# Edits to a minibinder against GMP synthase

The target is GMP synthase [glutamine-hydrolyzing], possibly a single domain of it.

Target sequence: MDIFLETKRLMLRQFTELDADFLWNLDNDPRVMKYINGGHPTPKEVIQTQTLPRFIGYYSRYPFFGVWAVIEKATGELIGWVHFFPAIDHPFAVALNLVQPDEIALGYRLVYQSWGKGYATEACQILIDKGFSEWGVKRVIAWALVANQGSIRVMEKLGLTLEKQFRFSEHQLPYSSFEERQAVKYSRGR

Starting binder, the first reference: MKKTVKYDLEEFGIDAYIVLIYNPETDHIYNYYYIDRDGKRLSPDQDYAIQELGLNGNSILKKIR

In silico complex, binder last:
Amino acid sequence: MDIFLETKRLMLRQFTELDADFLWNLDNDPRVMKYINGGHPTPKEVIQTQTLPRFIGYYSRYPFFGVWAVIEKATGELIGWVHFFPAIDHPFAVALNLVQPDEIALGYRLVYQSWGKGYATEACQILIDKGFSEWGVKRVIAWALVANQGSIRVMEKLGLTLEKQFRFSEHQLPYSSFEERQAVKYSRGR
Amino acid sequence: MKKTVKYDLEEFGIDAYIVLIYNPETDHIYNYYYIDRDGKRLSPDQDYAIQELGLNGNSILKKIR
Repeated sequence: MDIFLETKRLMLRQFTELDADFLWNLDNDPRVMKYINGGHPTPKEVIQTQTLPRFIGYYSRYPFFGVWAVIEKATGELIGWVHFFPAIDHPFAVALNLVQPDEIALGYRLVYQSWGKGYATEACQILIDKGFSEWGVKRVIAWALVANQGSIRVMEKLGLTLEKQFRFSEHQLPYSSFEERQAVKYSRGR
Repeated sequence: MKKTVKYDLEEFGIDAYIVLIYNPETDHIYNYYYIDRDGKRLSPDQDYAIQELGLNGNSILKKIR
């Protein structure tokens, strides 16, 4: 296993084709997916043929950016992922004029059992620190639904501050109300 | 029980189809994927671009019920 980065409690590594079952289980936990897609399941074939190949594709495209599998050292278990890659690689963000070419988007998704341990902040912090000190990153951004207060608290702990408000479309969040689509963009400069 | 629907994404400005395979009694989605006009699968980056615009199995199922 090639370790990309390491923290006190966590290791970050590349995804491999062997991680498909984990990703499927992660994306099918309605507690995890509540503020992502309304808690709706994602088919295993979508994970295997679309999601995972895209994650793996980042590693040949960028030397330091991508979607990184998060391993809890104490158990050796894969507990989720963090992403850290150019914000312009998010098509919806470009379509909404939310992002600039030099901004790096930060995000995470952890199994429910790993919530409340500071893991999201710990994993994201090392990416921000490396980004600013070694990889030429000048500005980090993240976004979340307003209702996702846990994610907003993580962004605040990482030193990001509110930059703007926006709204996801009905297509992005089917079965949502107008109010439920309200979202925020947070950012932090070097 | 599986039903297959090929839905044209032209109304959203996208030159592709989404193929949705689902159970019409429960609305369980078994799979969805994207193909061009020749029936060839799109690349992962193209898939992601369409998905991020909100045009995925769940959103299309809602449109067709």

All structures and changes in binding described here are computational predictions, not experimental observations.

## Trial 1: Pro44Leu

Binder Pro44, in the first helix, rests against target Arg54. The Pro44Leu variant is predicted to be strongly detrimental. The model cannot place it reliably on the target. Proline is compact and restricts the backbone, so a larger, more flexible leucine may disturb the local fit.

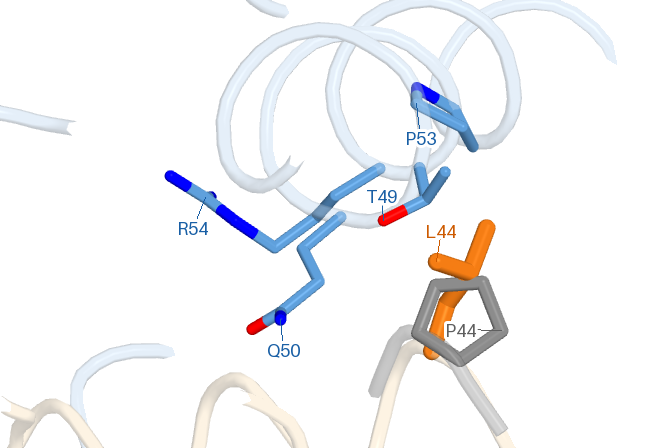
Pro44Leu overlaid on the reference pose near target Pro53 and Arg54, with the old side chain gray, the new one orange and target residues blue. The close-ups each come from a single predicted structure, whose polar contacts are dashed; the discussion ignores those that don't recur across predictions.

## Trial 2: Asp47Lys/Glu52Gln

Both positions lie in the binder's first helix. Asp47 touches target Gln50. Glu52 packs against target His90, Pro91 and Phe92, and hydrogen-bonds to His90, to the Phe92 backbone and, through its own backbone, to Gln172. The predicted interface for Asp47Lys/Glu52Gln is far worse than that of the reference. No dependable binding geometry emerges. Two negative charges disappear and a positive one arrives, but the edits' contributions cannot be separated here.

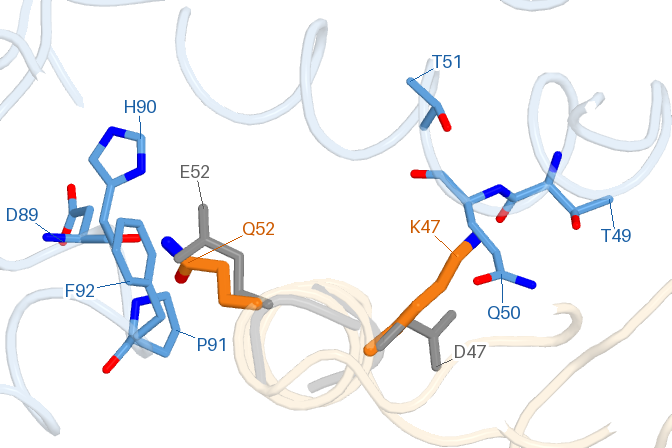
Asp47Lys/Glu52Gln overlaid on the reference pose near target Gln50, His90, Pro91 and Phe92.

## Trial 3: Glu52Gln

This edit changes only binder Glu52, the hydrogen-bond partner of target His90 and the Phe92 backbone. What Glu52Gln produces is weaker predicted binding. Its placement is again uncertain. Glutamine keeps the length of glutamate but trades the carboxylate for a neutral amide, suggesting that this site prefers a charged hydrogen-bond acceptor.

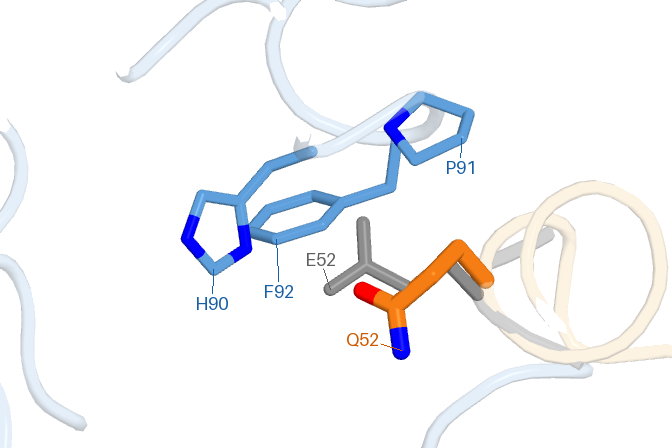
Glu52Gln with target His90, Pro91 and Phe92.

## Trial 4: Leu53Gln/Ser59Tyr

Binder Leu53, in the first helix, only grazes the target near Phe92, Ala95 and His171. Ser59, in the second helix, lies against target His171 and Pro174. The Leu53Gln/Ser59Tyr variant is computed to be highly unfavorable. It has no well-defined position on the target. Tyrosine may crowd a space suited to serine, or the binder may depend on a nonpolar residue at 53.

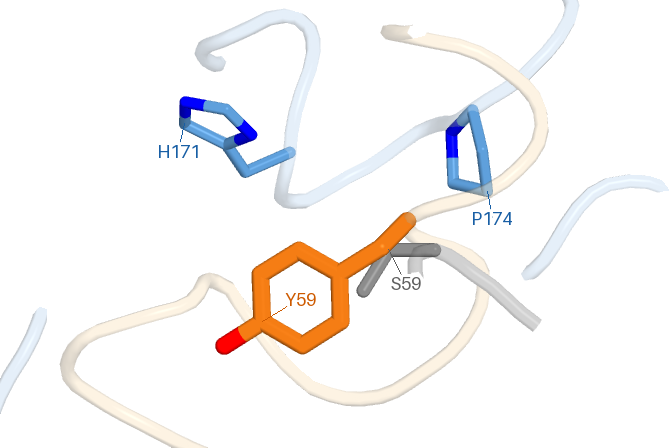
Ser59Tyr overlaid on the reference pose beside target His171 and Pro174.

## Trial 5: Phe12Asn/Leu53His

Binder Phe12 reaches from a loop to target His171, while Leu53 sits at the fringe of the contact. The modelled interface for Phe12Asn/Leu53His is much poorer than the reference's. The complex is too uncertain to assign contacts. Both edits make hydrophobic positions more polar, which could weaken packing on the target or within the binder.

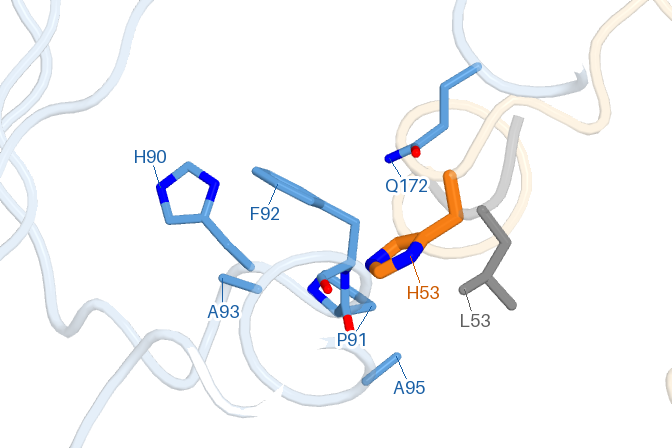
Leu53His overlaid on the reference pose near target Phe92, Ala95 and Gln172.

## Trial 6: Glu52Met

Methionine replaces binder Glu52, which both packs and hydrogen-bonds along target residues 90 to 92. Glu52Met is expected to weaken binding. The model finds no convincing arrangement for the pair. Methionine offers a similar reach but little hydrogen bonding, so nonpolar contact alone seems unable to replace the carboxylate.

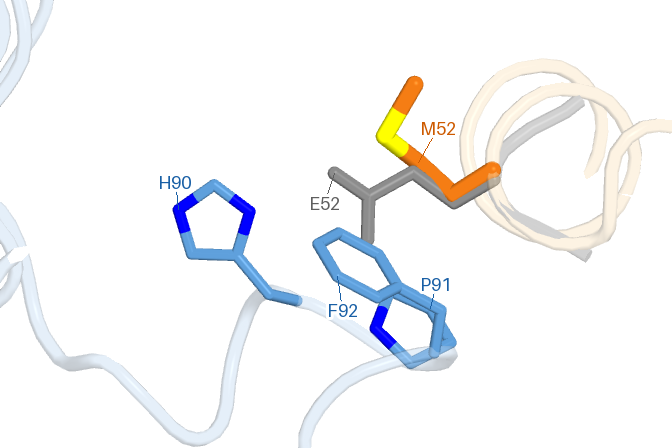
Glu52Met with target His90, Pro91 and Phe92.

## Trial 7: Asn31Thr/Pro44Leu

Binder Asn31, in the third strand, touches target Glu45, and binder Pro44 meets target Arg54. The Asn31Thr/Pro44Leu variant is predicted to be very damaging. Its docking is unresolved. Pro44Leu alone gives a similarly large decline, so the trial shows little about threonine except that it offers no rescue.

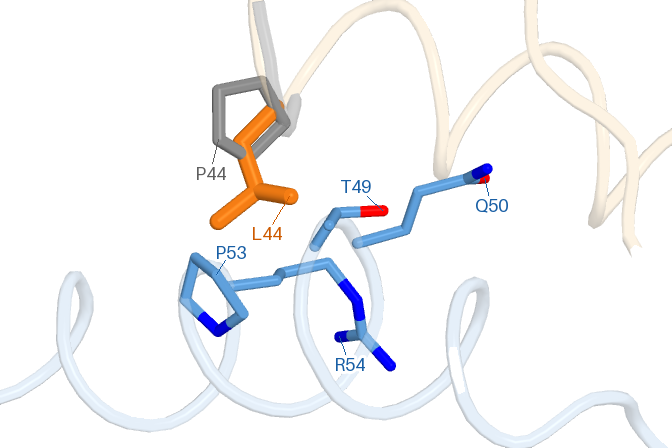
Pro44Leu overlaid on the reference pose near target Thr49, Gln50, Pro53 and Arg54.

## Trial 8: Tyr48Trp/Glu52Met

Binder Tyr48 packs against target Arg54 and Pro91 and hydrogen-bonds to His90. One helical turn away, binder Glu52 also bonds to that histidine. The computed interface for Tyr48Trp/Glu52Met is worse than that of the reference. No trustworthy contacts can be read from it. The outcome resembles that of Glu52Met alone, so the missing carboxylate may mask any effect of tryptophan.

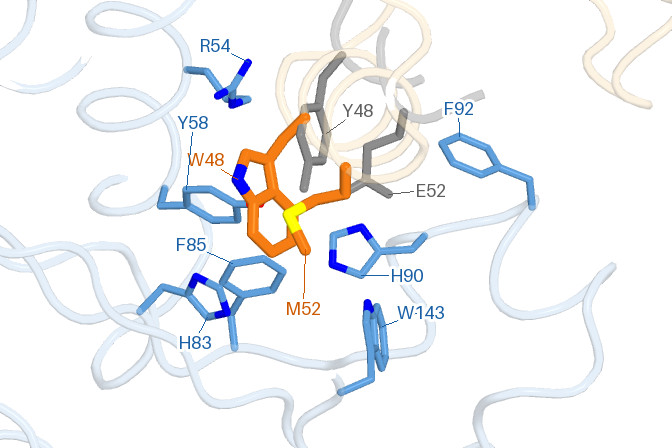
Tyr48Trp/Glu52Met with target Arg54, Phe85, His90 and Phe92.

## Trial 9: Asp47Ser/Tyr48Trp

Binder Asp47 lies against target Gln50, and its neighbor Tyr48 contacts target Arg54, His90 and Pro91. What Asp47Ser/Tyr48Trp produces is tighter predicted binding, and the variant becomes the reference.

Ser47 keeps the Gln50 contact. Trp48 gives up the hydrogen bond but packs across target Arg54, Asp89, His90 and Pro91. Binder Pro44 gains target Pro53, and binder Leu53 takes up a contact with target Pro91 as binder Ala49 loses one. The broader indole ring plausibly covers this patch better, although the trial does not separate the two edits.

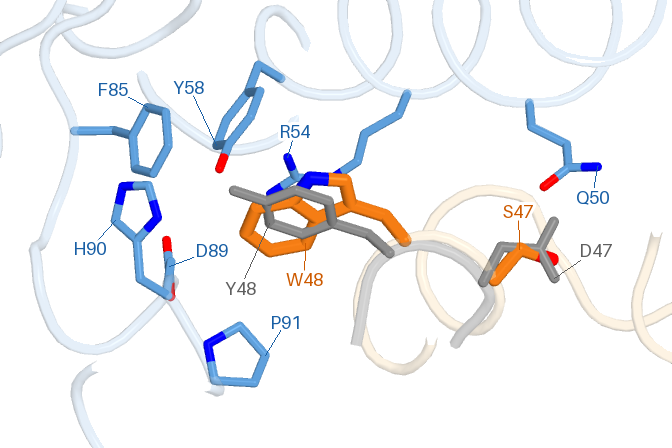
Asp47Ser/Tyr48Trp with target Gln50, Arg54, Asp89, His90 and Pro91.

## Trial 10: Gln46Glu

Binder Gln46, in the first helix, has no persistent contact with the target. The Gln46Glu variant is predicted to be beneficial and is carried forward as the reference. Glu46 does not engage the target either, though binder Leu55 gains packing against target His171. The contacts offer no direct explanation; a negative charge near the start of a helix may stabilize it.

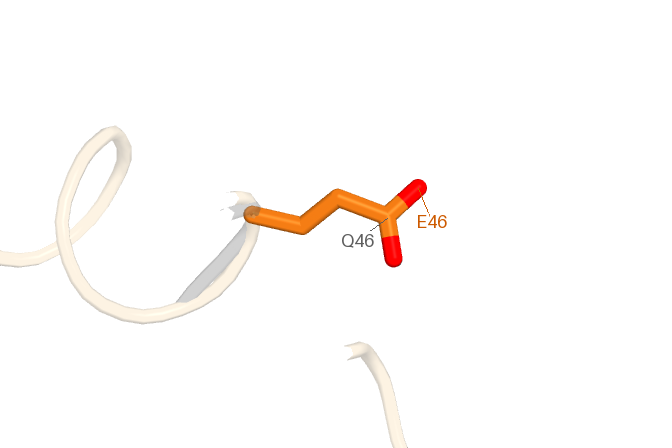
Gln46Glu, with no target residue near enough to draw.

## Trial 11: Tyr32Trp/Glu52Lys

Binder Tyr32, in the third strand, packs against target Pro43 and Val46, while its backbone hydrogen-bonds to Gln50. Binder Glu52 still bonds to target His90 and lies along residues 90 to 92. The modelled interface for Tyr32Trp/Glu52Lys falls far below that of the reference. The binder cannot be positioned with confidence. Charge reversal at 52 is a plausible cause, given the earlier substitutions there, but the larger ring at 32 may also contribute.

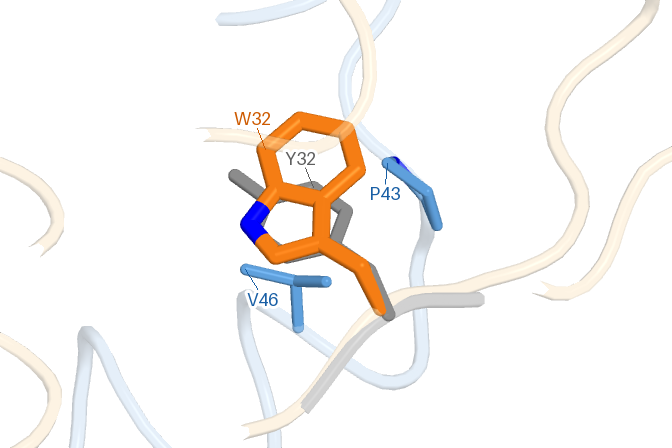
Tyr32Trp overlaid on the reference pose beside target Pro43 and Val46.

## Trial 12: Glu52Ser

Serine replaces binder Glu52, the partner of target His90, Pro91 and Phe92. Glu52Ser leads to much weaker predicted binding. Ser52 touches Pro91 and makes a backbone hydrogen bond to target Gln172, but loses His90 and Phe92. Binder Leu55 also leaves target His171, while binder Pro44 picks up target Gln50. A short, neutral hydroxyl apparently cannot supply the bonding of a carboxylate.

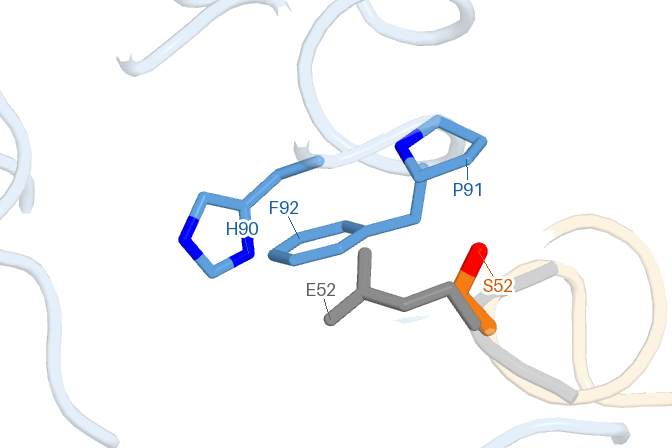
Glu52Ser with target His90, Pro91 and Phe92.

## Trial 13: Glu52Asp/Lys62Phe

Binder Glu52 hydrogen-bonds to target His90 and packs along residues 90 to 92. In the current reference, binder Lys62 of the second helix forms a salt bridge with target Glu170 and lies against Pro174 and Tyr175. The Glu52Asp/Lys62Phe variant is computed to be favorable and becomes the reference.

Asp52 keeps the His90 bond and the packing on His90 and Pro91. It no longer packs against Phe92 but bonds to that residue's backbone, while its own backbone bonds to target Gln172. Phe62 trades the salt bridge for packing across Glu170, Pro174 and Tyr175, and binder Pro44 gains target Gln50. Retaining the carboxylate probably preserves the polar network, and an aromatic ring may suit the proline and tyrosine surface. Neither edit can be credited alone.

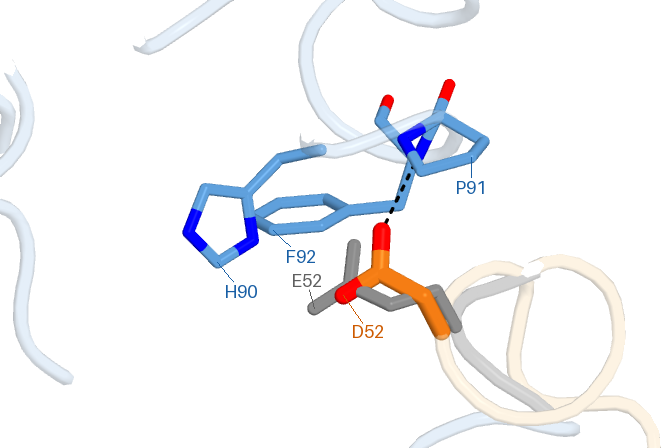
Glu52Asp with target His90, Pro91 and Phe92.

## Trial 14: Tyr30Leu

Binder Tyr30, in the third strand, only brushes target Pro43. The predicted interface for Tyr30Leu is far worse than the reference's. Leu30 remains just as peripheral, and binder Ile29 gains a contact with Pro43. However, binder Pro44, Ser59 and Phe62 lose target Gln50, His171 and Glu170, respectively. Such scattered losses suggest that the tyrosine supports the binder's shape or orientation.

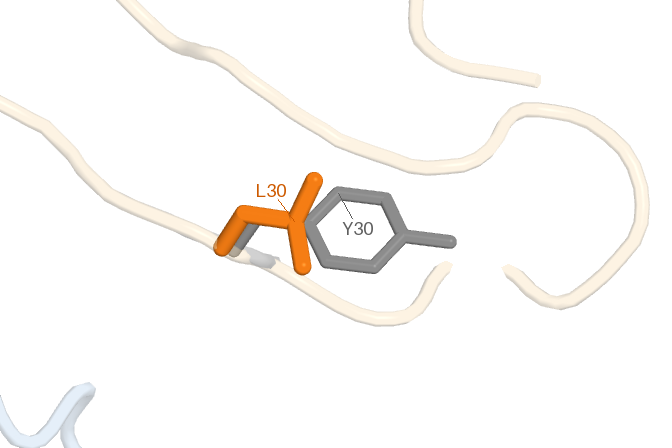
Tyr30Leu, with no target residue within drawing distance.

## Trial 15: Tyr32Ile

Binder Tyr32 covers target Pro43 and Val46, with its backbone bonded to Gln50. What Tyr32Ile produces is a large predicted loss of binding. The model settles on no reliable complex. Branched isoleucine probably cannot reproduce the reach and flat face of tyrosine, so hydrophobicity alone appears insufficient.

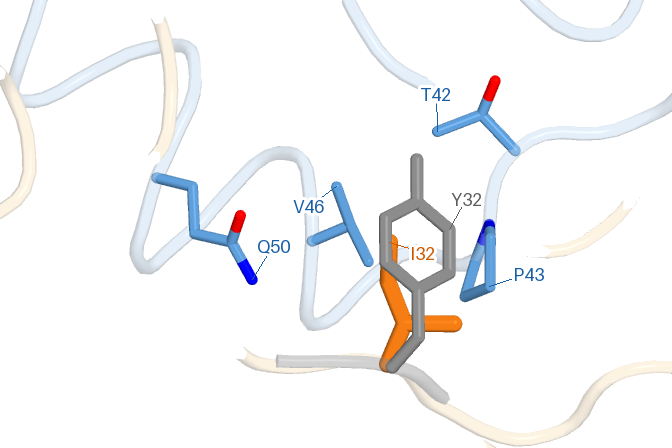
Tyr32Ile overlaid on the reference pose near target Pro43, Val46 and Gln50.

## Trial 16: Trp48Tyr

Binder Trp48 now spans target Arg54, Phe85, Asp89, His90 and Pro91, and this edit restores the starting residue. The Trp48Tyr variant is predicted to be strongly detrimental.

Tyr48 keeps Arg54 and hydrogen-bonds to His90 but loses the remaining packing. Binder Asp52 loses its His90 bond, and binder Asp45 its salt bridge with Arg54. New contacts from binder Ile29 to target Pro43 and from Asp52 to target Phe92 do not compensate. This reversion isolates the value of tryptophan in the current design, which probably comes from its broader ring.

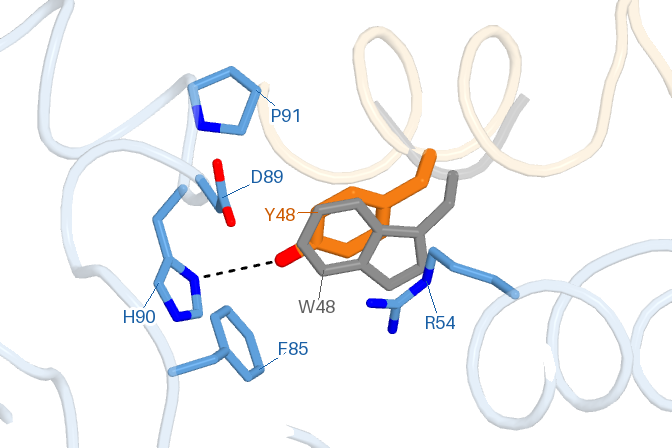
Trp48Tyr with target Arg54, Phe85, Asp89, His90 and Pro91.

## Trial 17: Arg41Lys

Binder Arg41 sits in a loop without lasting target contact. The computed interface for Arg41Lys is about equal to that of the reference, which is retained. Lys41 also stays clear, and only the contact between binder Pro44 and target Gln50 is lost. Keeping the charge at a position outside the interface plausibly changes little.

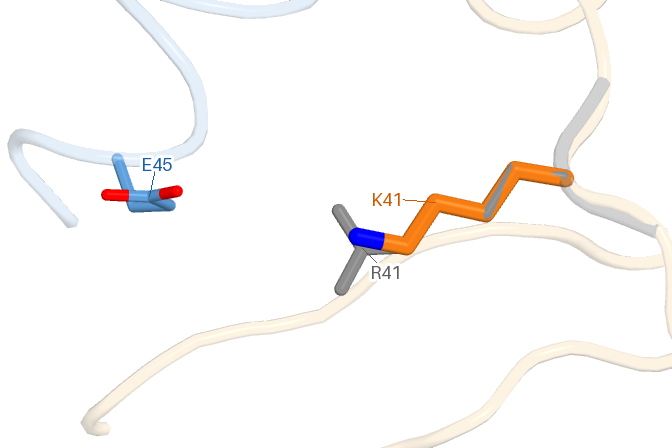
Arg41Lys with target Glu45.

## Final design

The best design is the reference from trial 13, carrying Gln46Glu/Asp47Ser/Tyr48Trp/Glu52Asp/Lys62Phe. It is predicted to bind far better than the starting binder, with a confidently modelled interface.

Final sequence: MKKTVKYDLEEFGIDAYIVLIYNPETDHIYNYYYIDRDGKRLSPDESWAIQDLGLNGNSILFKIR

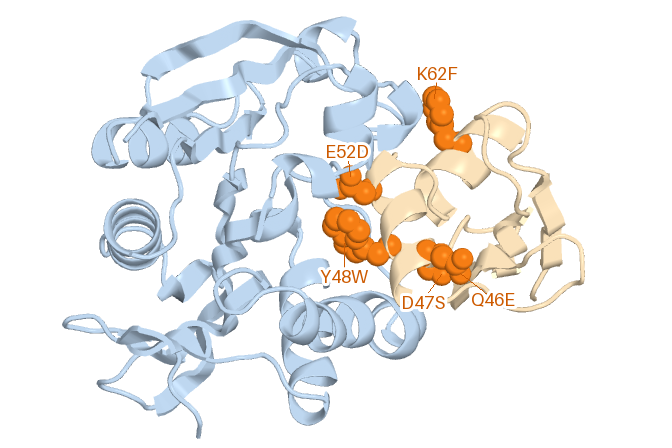
The final complex, with the target pale blue, the binder pale orange and side chains differing from the start shown as orange spheres.

## What the target asks of a binder

The predictions favor a broad aromatic and a carboxylate side by side on the first helix: binder Trp48 over target Arg54, Phe85 and residues 89 to 91, and Asp52 or Glu52 bonding to target His90. Binder Pro44 and Asp45 also engage Arg54, by packing and a salt bridge. On one flank, binder Tyr32 covers target Pro43 and Val46. On the other, binder Phe12, Leu55 and Ser59 meet target His171, and Phe62 lies against Pro174 and Tyr175. Phe62 and Ser47 are supported only in combination with other edits.

The predictions also favor binder Tyr30 and Glu46, despite little or no direct contact. They argue against removing the carboxylate at 52, returning to tyrosine at 48, or placing leucine at 30 or 44 or isoleucine at 32. Polar residues at 12 and 53 and a bulky one at 59 warrant caution, although they appear only in paired edits.